# Nanobody replacements against a Bacteroidota NadR/Ttd14 AAA domain-containing protein

Target sequence: MMKKVVLTGPESSGKTVLAEKLAKHYQTVWVPEYAREYCKKHGNVDLTPMDFAHIAGGQLLLEDQMAKKANGLLICDTDLISTEVWADYFLDECPKWIMETNRTRYYDLFLLLAPDIPWIDDGIRNFNHIREEHFEKLRDGLKKRGVPFEIISGDFGERFQRAVKIIDWMLR

Starting nanobody: DVQLQESGGGLVQAGGSLRLSCAASGSFSSFAIAGWWRQAPGKEREFVARISKRGRIELADSVKGRFTISIDSAENTLALQMNRLKPEDTAVYYCFAWYFTEYWGQGTQVTVSS

Predicted complex (target, then binder):
């Protein structure tokens, strides 16, 4: 049975590079973030609910297309939990069908990539920074879904080794 | 290339009021979030207030009831009305905007004398 692993995280967390490297390691394919292609063609200014609908639908279509080429494992660069968080930032709401899809679409594992945030000795994290806040919103979204997820941190080599260890365990 | 410029800072007595303004080289309606942060000497930069494109407002607990944030679409400015100022409000105030990338102004000094 094919397994699906999602990489999620805030901007500049290395999701795309890690997804590509994992797909090569497991001799399979990966699903790129469709929002990148969409915004290249249509721009990213004044995003509307229709833009988010196209991004969400395109991501699902691309995921389903790449699943046909997968070798027992599909590596996904993002999913609609991320789209829901973005919609809240840009629209102060999320299209209802995206939220409904998030409740029903199945993935075997999420790897949540931490921003490179140094540990603060006083234990206080500045969550008012958008990137840090984004990470927390993603983590909360994953917790609410009750799906398996692991947080990935460290430099790129550490992240890759940790991701491989977790995925190998899942595949056993 | 977005540029933000604050104005309206200065010296004020405790209990007084100041109004900060921020002008942008682009339209404020294009940002998903706009707001204000501040930094007192020797302290980390801290959140003060923000407003979303659709009008959702968040204020730091320390300024609730005293500060008001707004966007004037006609003048294309972000404003922070600061009332009942305290010496603890003394800081450099930074205009902030976000749309995929964070944009910061140069800062304006607010000094509240006791």
């Amino acid at each position: 049975m094919m397994k699906k692993v999602v990489l999620t995280g805030p901007e500049s967390s290395g999701k795309t590079v890690l997804a590509e490297k994992l797909a090569k390691h497991y001799q399979t394919v990966w699903v790129p973030e469709y929002a990148r292609e969409y915004c290249k063609k249509h721009g990213n200014v004044d995003l509307t609910p229709m833009d988010f609908a196209h991004i969400a639908g395109g991501q699902l279509l691309l995921e389903d297309q790449m699943a046909k080429k997968a070798n027992g494992l599909l590596i996904c660069d993002t999913d609609l939990i991320s789209t829901e968080v973005w919609a809240d930032y840009f629209l102060d709401e999320c299209p209802k069908w995206i939220m409904e899809t998030n409740r029903t679409r199945y993935y075997d594992l999420f790897l949540l990539l931490a921003p490179d945030i140094p540990w603060i000795d006083d234990g206080i994290r500045n969550f008012n920074h958008i990137r840090e806040e984004h990470f927390e919103k993603l983590r909360d979204g994953l917790k609410k879904r009750g799906v398996p997820f692991e947080i990935i941190s460290g430099d790129f080599g550490e992240r890759f080794q940790r991701a491989v260890k977790i995925i190998d365990w899942m595949l056993r | 290339d977005v540029q933000l410029q604050e104005s309206g800072g200065g010296l004020v007595q405790a209990g007084g009021s100041l109004r900060l303004s921020c002008a942008a080289s682009g339209s404020f309606s294009s940002f998903a979030i706009a707001g204000w942060w501040r930094q007192a000497p020797g302290k980390e930069r801290e959140f003060v207030a923000r407003i979303s494109k659709r009008g959702r407002i968040e204020l730091a607990d320390s300024v609730k009831g005293r500060f008001t944030i707004s966007i004037d679409s006609a003048e294309n400015t972000l404003a922070l009305q600061m009332n009942r100022l305290k010496p603890e409000d003394t800081a450099v105030y930074y205009c902030f905007a976000w749309y995929f990338t964070e944009y910061w102004g140069q800062g304006t000094q607010v000094t509240v004398s006791s």

The target site included a loop bearing Asn44, Val45 and Asp46, an aromatic stretch around Tyr89 and Phe90 flanked by Asp88 and Asp92, and a helix bearing His129, Ile130 and Glu133. Numbering runs sequentially along each chain, without an antibody scheme. All structures and outcomes were computed, and none was tested by experiment.

## Step 1: Arg54 to Lys, Trp98 to Phe

The pair underperformed the starting design in silico. In CDR2, Lys54 kept arginine's packing and added a salt bridge to target Glu93. In CDR3, the smaller Phe98 still met target Tyr89 and Ile130 but traded Phe90 for Trp86, possibly a poorer fit.

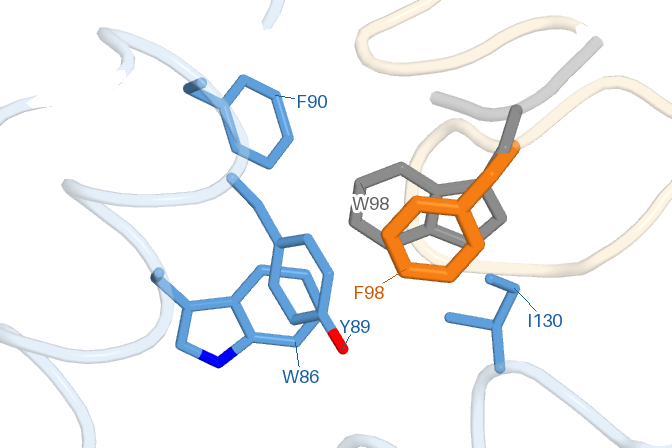
Trp98 to Phe near target Trp86, Tyr89 and Phe90, with the old side chain gray, the new orange and the target blue. The close-ups each come from a single predicted structure, whose polar contacts are dashed; only those that persist from model to model count as bonds in the text.

## Step 2: Arg50 to Tyr, Arg56 to Asn, Tyr99 to Met, Phe100 to Val

Predicted affinity fell sharply, and no reliable pose emerged. The CDR2 arginines had paired with target Glu133, Asp88 and Asp92, while the CDR3 rings had rested against target Asn44 and Phe90. Losing either charge or aromatic surface could have been responsible.

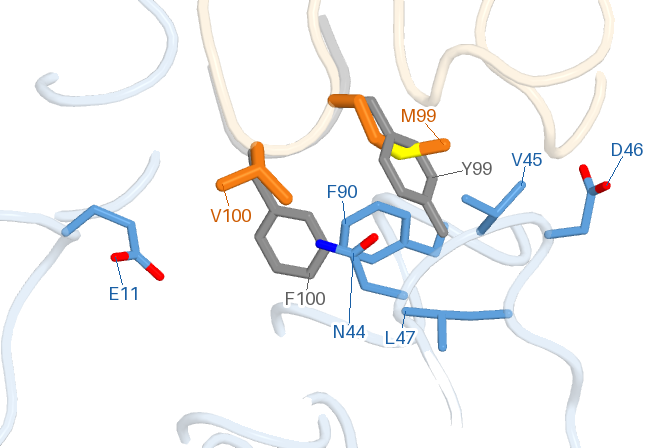
Phe100 to Val and Tyr99 to Met, overlaid on the earlier pose near target Asn44 and Phe90.

## Step 3: Phe96 to Tyr, Phe100 to Tyr

These CDR3 replacements underperformed badly in silico, leaving the pose uncertain. Phe96 had only grazed target Ile130, whereas Phe100 had lain against target Asn44 and Phe90. Burying an unpaired hydroxyl is costly, which may explain the loss.

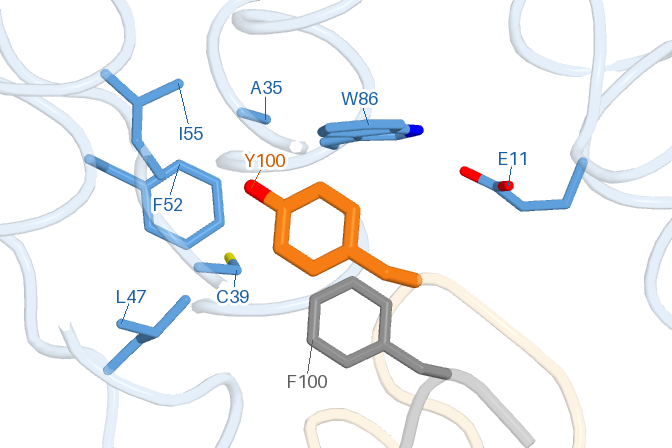
Phe100 to Tyr near target Leu47, Phe52 and Trp86.

## Step 4: Ser52 to Gly, Arg56 to Pro

Predicted affinity dropped steeply, with no dependable placement. Ser52 had hydrogen-bonded to target Asp92, and Arg56 had paired with both that residue and target Asp88. Glycine and proline lack these side-chain groups and may also have reshaped CDR2.

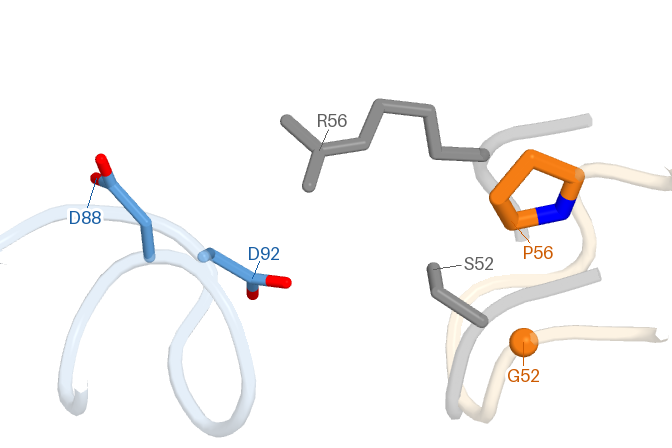
Arg56 to Pro and Ser52 to Gly beside target Asp88 and Asp92.

## Step 5: Ser30 to Gly, Arg50 to Gln, Phe96 to Asn, Tyr99 to Arg

The variant greatly underperformed in silico and could not be placed confidently. Ser30 and Phe96 had made little contact. Likelier costs were Arg50's salt bridge to target Glu133 and Tyr99's packing against target Asn44, Val45 and Phe90.

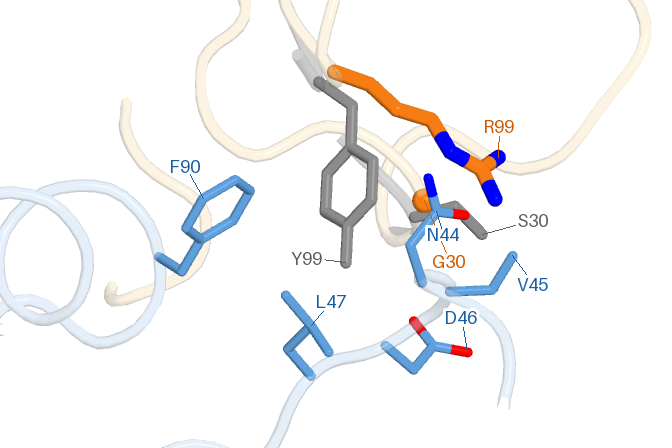
Tyr99 to Arg and Ser30 to Gly, overlaid on the earlier pose near target Asn44, Val45 and Phe90.

## Step 6: Ile33 to Val, Ser52 to Thr

Predicted affinity fell heavily, and the pose became unreliable. Ile33 in CDR1 had touched target Tyr89, and Ser52 had bonded to target Asp92. Valine shortens the reach and threonine adds a branch, but these contacts hardly explain so large a loss.

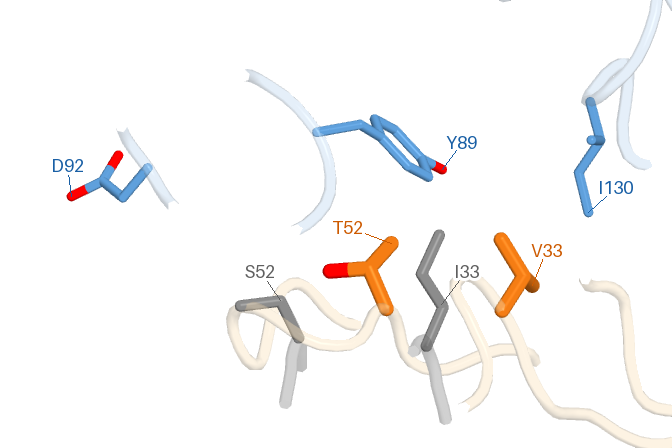
Ile33 to Val and Ser52 to Thr near target Tyr89 and Asp92.

## Step 7: Arg54 to Lys, Thr101 to Arg

This pair outperformed the start in silico and became the best design so far. Lys54 exchanged arginine's packing for a hydrogen bond to the backbone of target Leu91. In CDR3, Arg101 reached target Glu11, where threonine had lacked a steady partner.

The pose shifted, bringing CDR1 against the target's Asn44 to Asp46 loop, while Ser52 and Arg56 lost contacts around target Asp92. Lys54 had also appeared in step 1, so the gain may have depended on Arg101.

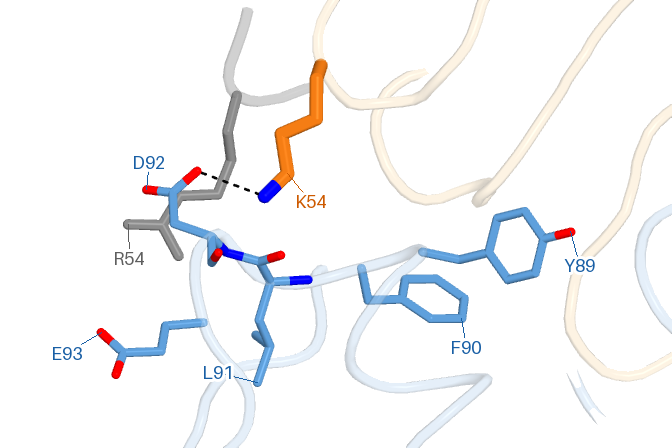
Arg54 to Lys near target Leu91, Asp92 and Glu93.

## Step 8: Ser27 to Arg, Phe100 to Ser

Against the new best design, predicted affinity plunged and no clear pose remained. Ser27 in CDR1 had made a backbone hydrogen bond with target Asn44. Phe100 had by now occupied a hydrophobic target pocket of Ala35, Cys39, Leu47, Phe52, Trp86 and Phe90, which a small, polar serine probably could not fill.

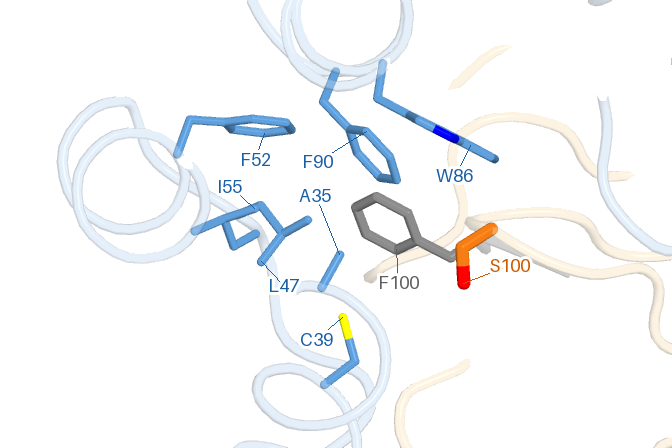
Phe100 to Ser, overlaid on the earlier pose among target Leu47, Phe52 and Trp86.

## Step 9: Ser29 to Arg, Ser30 to Ala

Predicted affinity rose, and both CDR1 replacements were carried forward. Position 29, previously without a steady contact, now brushed target Asp46. Ala30 packed against that aspartate, giving up serine's hydrogen bond to its backbone, and framework Trp37 gained target Ile130. A positive charge near the acid may have helped, though the contacts leave the cause unclear.

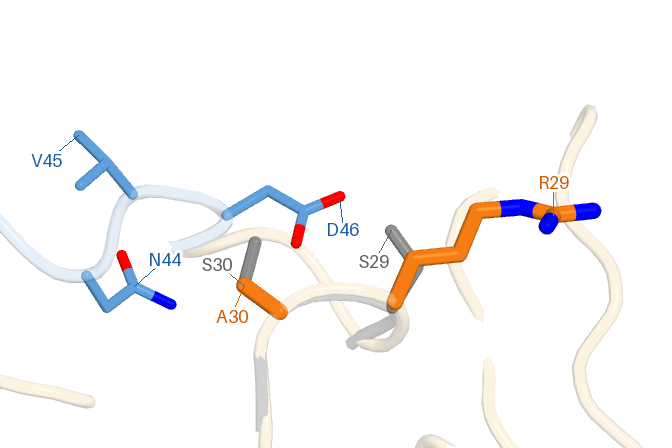
Ser30 to Ala and Ser29 to Arg beside target Asn44, Val45 and Asp46.

## Step 10: Lys53 to Arg, Phe96 to Tyr

The design fell far behind the best so far in silico, without a trustworthy pose. Lys53 in CDR2 had paired with target Asp46 while lying against target Phe90, and Phe96 had met target Ile130. Arginine's broader head may have fitted poorly, but its effect was not isolated.

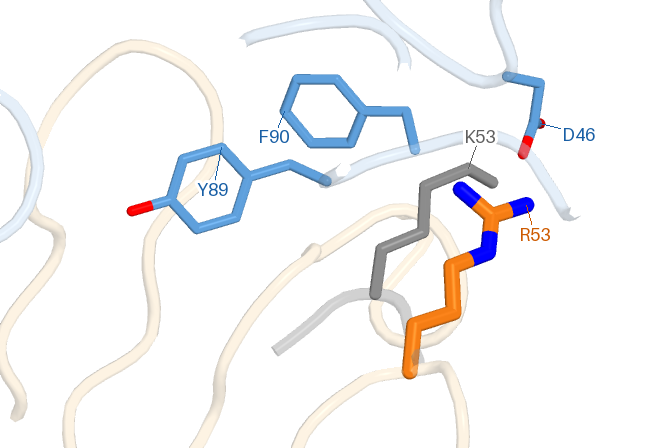
Lys53 to Arg near target Asp46 and Phe90.

## Step 11: Lys54 to Arg, Arg101 to Thr

Reversing step 7 lowered predicted affinity greatly. Lys54 had bonded to the backbones of target Asp88 and Leu91 and formed a salt bridge with the former, whereas Arg54 merely packed against Leu91. Thr101 lost target Glu11. The pose shifted and regained several starting contacts, suggesting that the replaced pair had supported the newer orientation.

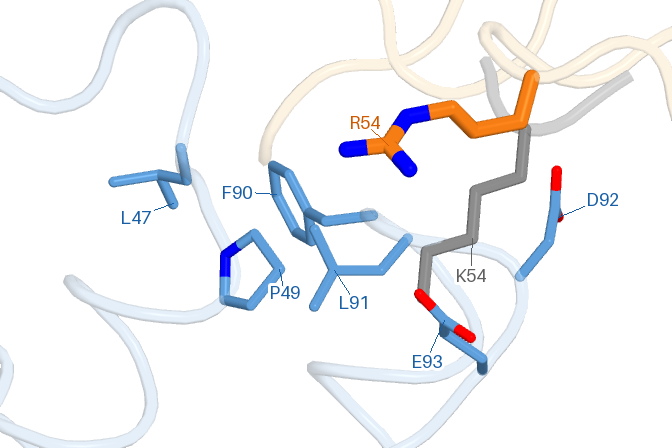
Lys54 to Arg near target Leu91 and Asp92, with the old binder overlaid on the new pose.

## Step 12: Ala30 to Ser, Lys54 to Arg, Trp98 to Phe, Arg101 to Thr

This set underperformed by a wide margin in silico. As the pose moved, Ser30 lost target Asp46, Phe98 lost target His134 and Thr101 lost target Glu11. Arg54 kept the bond to target Leu91 and traded target Asp88 for Glu93, apparently too little to compensate.

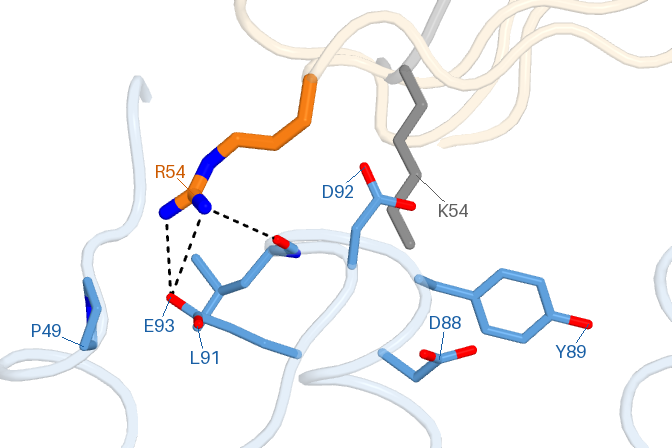
Lys54 to Arg near target Asp88, Leu91 and Glu93.

## Step 13: Phe31 to Ile, Arg101 to Leu

A large fall in predicted affinity followed, with the pose unresolved. Phe31 in CDR1 had only skimmed target Asn44 and Phe90. Arg101 had lain against target Glu11, close to the like-charged target Arg36. Leucine removed that repulsion but perhaps suited such charged surroundings poorly.

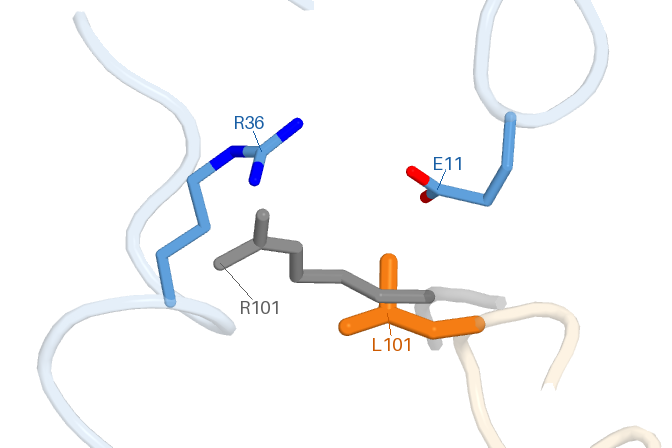
Arg101 to Leu near target Glu11 and Arg36.

## Step 14: Ala30 to Arg, Tyr99 to Phe

The variant strongly underperformed in silico. Arg30 left target Asp46 and bonded to the backbone of target Gly43. Phe99 kept hydrophobic packing but lost tyrosine's contact with target Asn44 and its hydrogen bond to the backbone of target Val45. Either change could have loosened the hold on this loop.

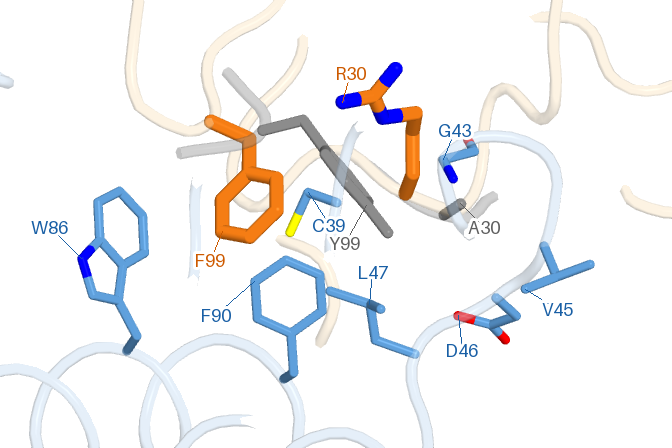
Tyr99 to Phe and Ala30 to Arg near target Gly43, Val45 and Asp46.

## Step 15: Lys53 to Ile, Glu102 to Ile

Predicted affinity sank sharply, and no convincing pose was found. Lys53 had formed a salt bridge with target Asp46, and Glu102 in CDR3 another with target Arg131. Isoleucine can supply neither, a plausible reason for the loss.

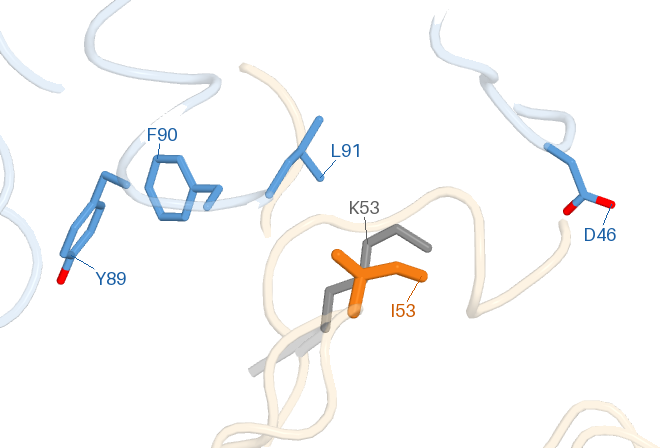
Lys53 to Ile beside target Asp46 and Phe90.

## Step 16: Arg29 to Lys, Ala30 to Val, Ala32 to Phe, Phe96 to Gln

Together these underperformed severely in silico, leaving placement in doubt. The CDR1 alanines had sat against target Asp46 and Phe90, where larger side chains may have lacked room. Glutamine also made position 96, a partner of target Ile130, polar.

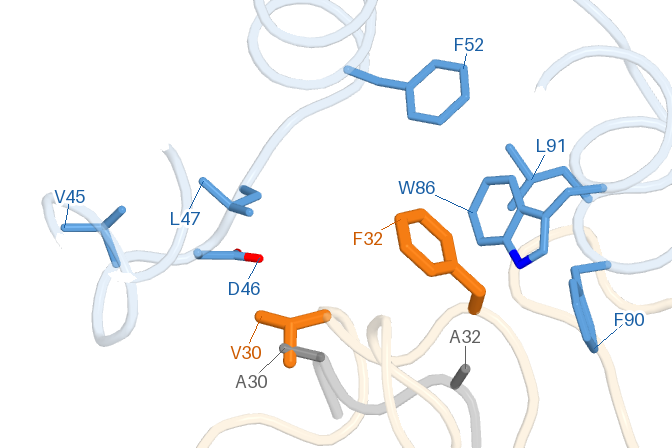
Ala32 to Phe and Ala30 to Val near target Asp46 and Phe90.

## Step 17: Arg56 to Lys, Phe96 to Tyr, Trp98 to Leu, Glu102 to Asp

Predicted affinity rose, and all four replacements were kept. Leu98 retained target Trp86 and Tyr89, gave up Ile130 and His134, and gained Glu11. The shorter Asp102 left target Arg131 to touch target Glu11 and hydrogen-bond to Ser12 beside it. Position 56 still had no steady partner.

The smaller side chains may have seated CDR3 better, though none was tested alone. Tyr96 kept the contact with target Ile130, which suggests that its companions caused the losses in steps 3 and 10.

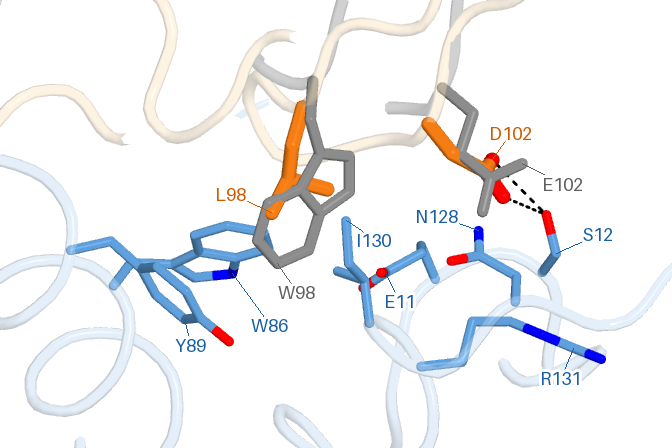
Trp98 to Leu and Glu102 to Asp near target Glu11, Ser12, Trp86 and Arg131.

## Step 18: Arg50 to Ser, Leu98 to Phe

This pair greatly underperformed the best design so far in silico. Ser50 lost arginine's hydrogen bond to target His129, packing against Ile130 and salt bridge with Glu133. Phe98 exchanged target Glu11 for Ile130 and His134, while binder Asp102 lost target Glu11 and Ser12. Both replacements may have contributed.

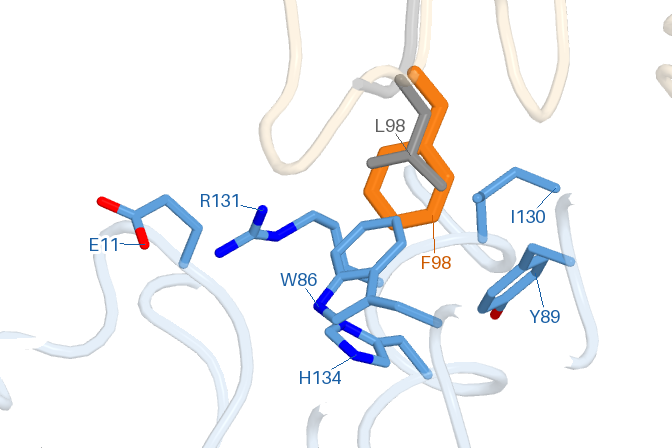
Leu98 to Phe among target Glu11, Trp86, Tyr89 and Ile130.

## The final design and what the predictions favor

The step 17 design was best overall, far outperforming the start in silico with a confidently modelled interface. It carried Arg29, Ala30, Lys54, Lys56, Tyr96, Leu98, Arg101 and Asp102.

Final sequence: DVQLQESGGGLVQAGGSLRLSCAASGSFRAFAIAGWWRQAPGKEREFVARISKKGKIELADSVKGRFTISIDSAENTLALQMNRLKPEDTAVYYCYALYFRDYWGQGTQVTVSS

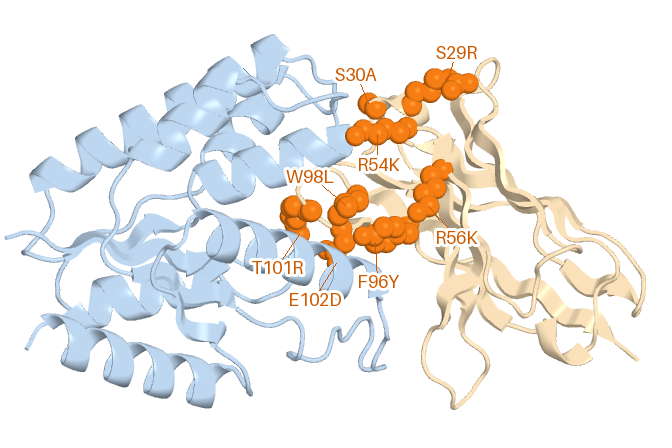
The final complex, with the target pale blue, the binder pale orange and side chains that differ from the start as orange spheres.

The predictions favored an aromatic core in CDR3, with Phe100 filling the target pocket around Leu47, Phe52 and Trp86, and Tyr99 bonding to the backbone of target Val45. Beside them, Leu98 met target Trp86 and Tyr89, and Asp102 reached target Ser12. Around this core they favored positive side chains: Arg50 at target Glu133, Lys53 at target Asp46, and Lys54 at the target's Asp88 and Leu91 backbone, in combination with Arg101. Alanines suited binder positions 30 and 32.

The predictions disfavored designs that replaced Tyr99 or Phe100, removed the charge at binder position 50 or 53, enlarged the CDR1 alanines or put phenylalanine at 98. Because every step combined replacements, each of these preferences remains an inference.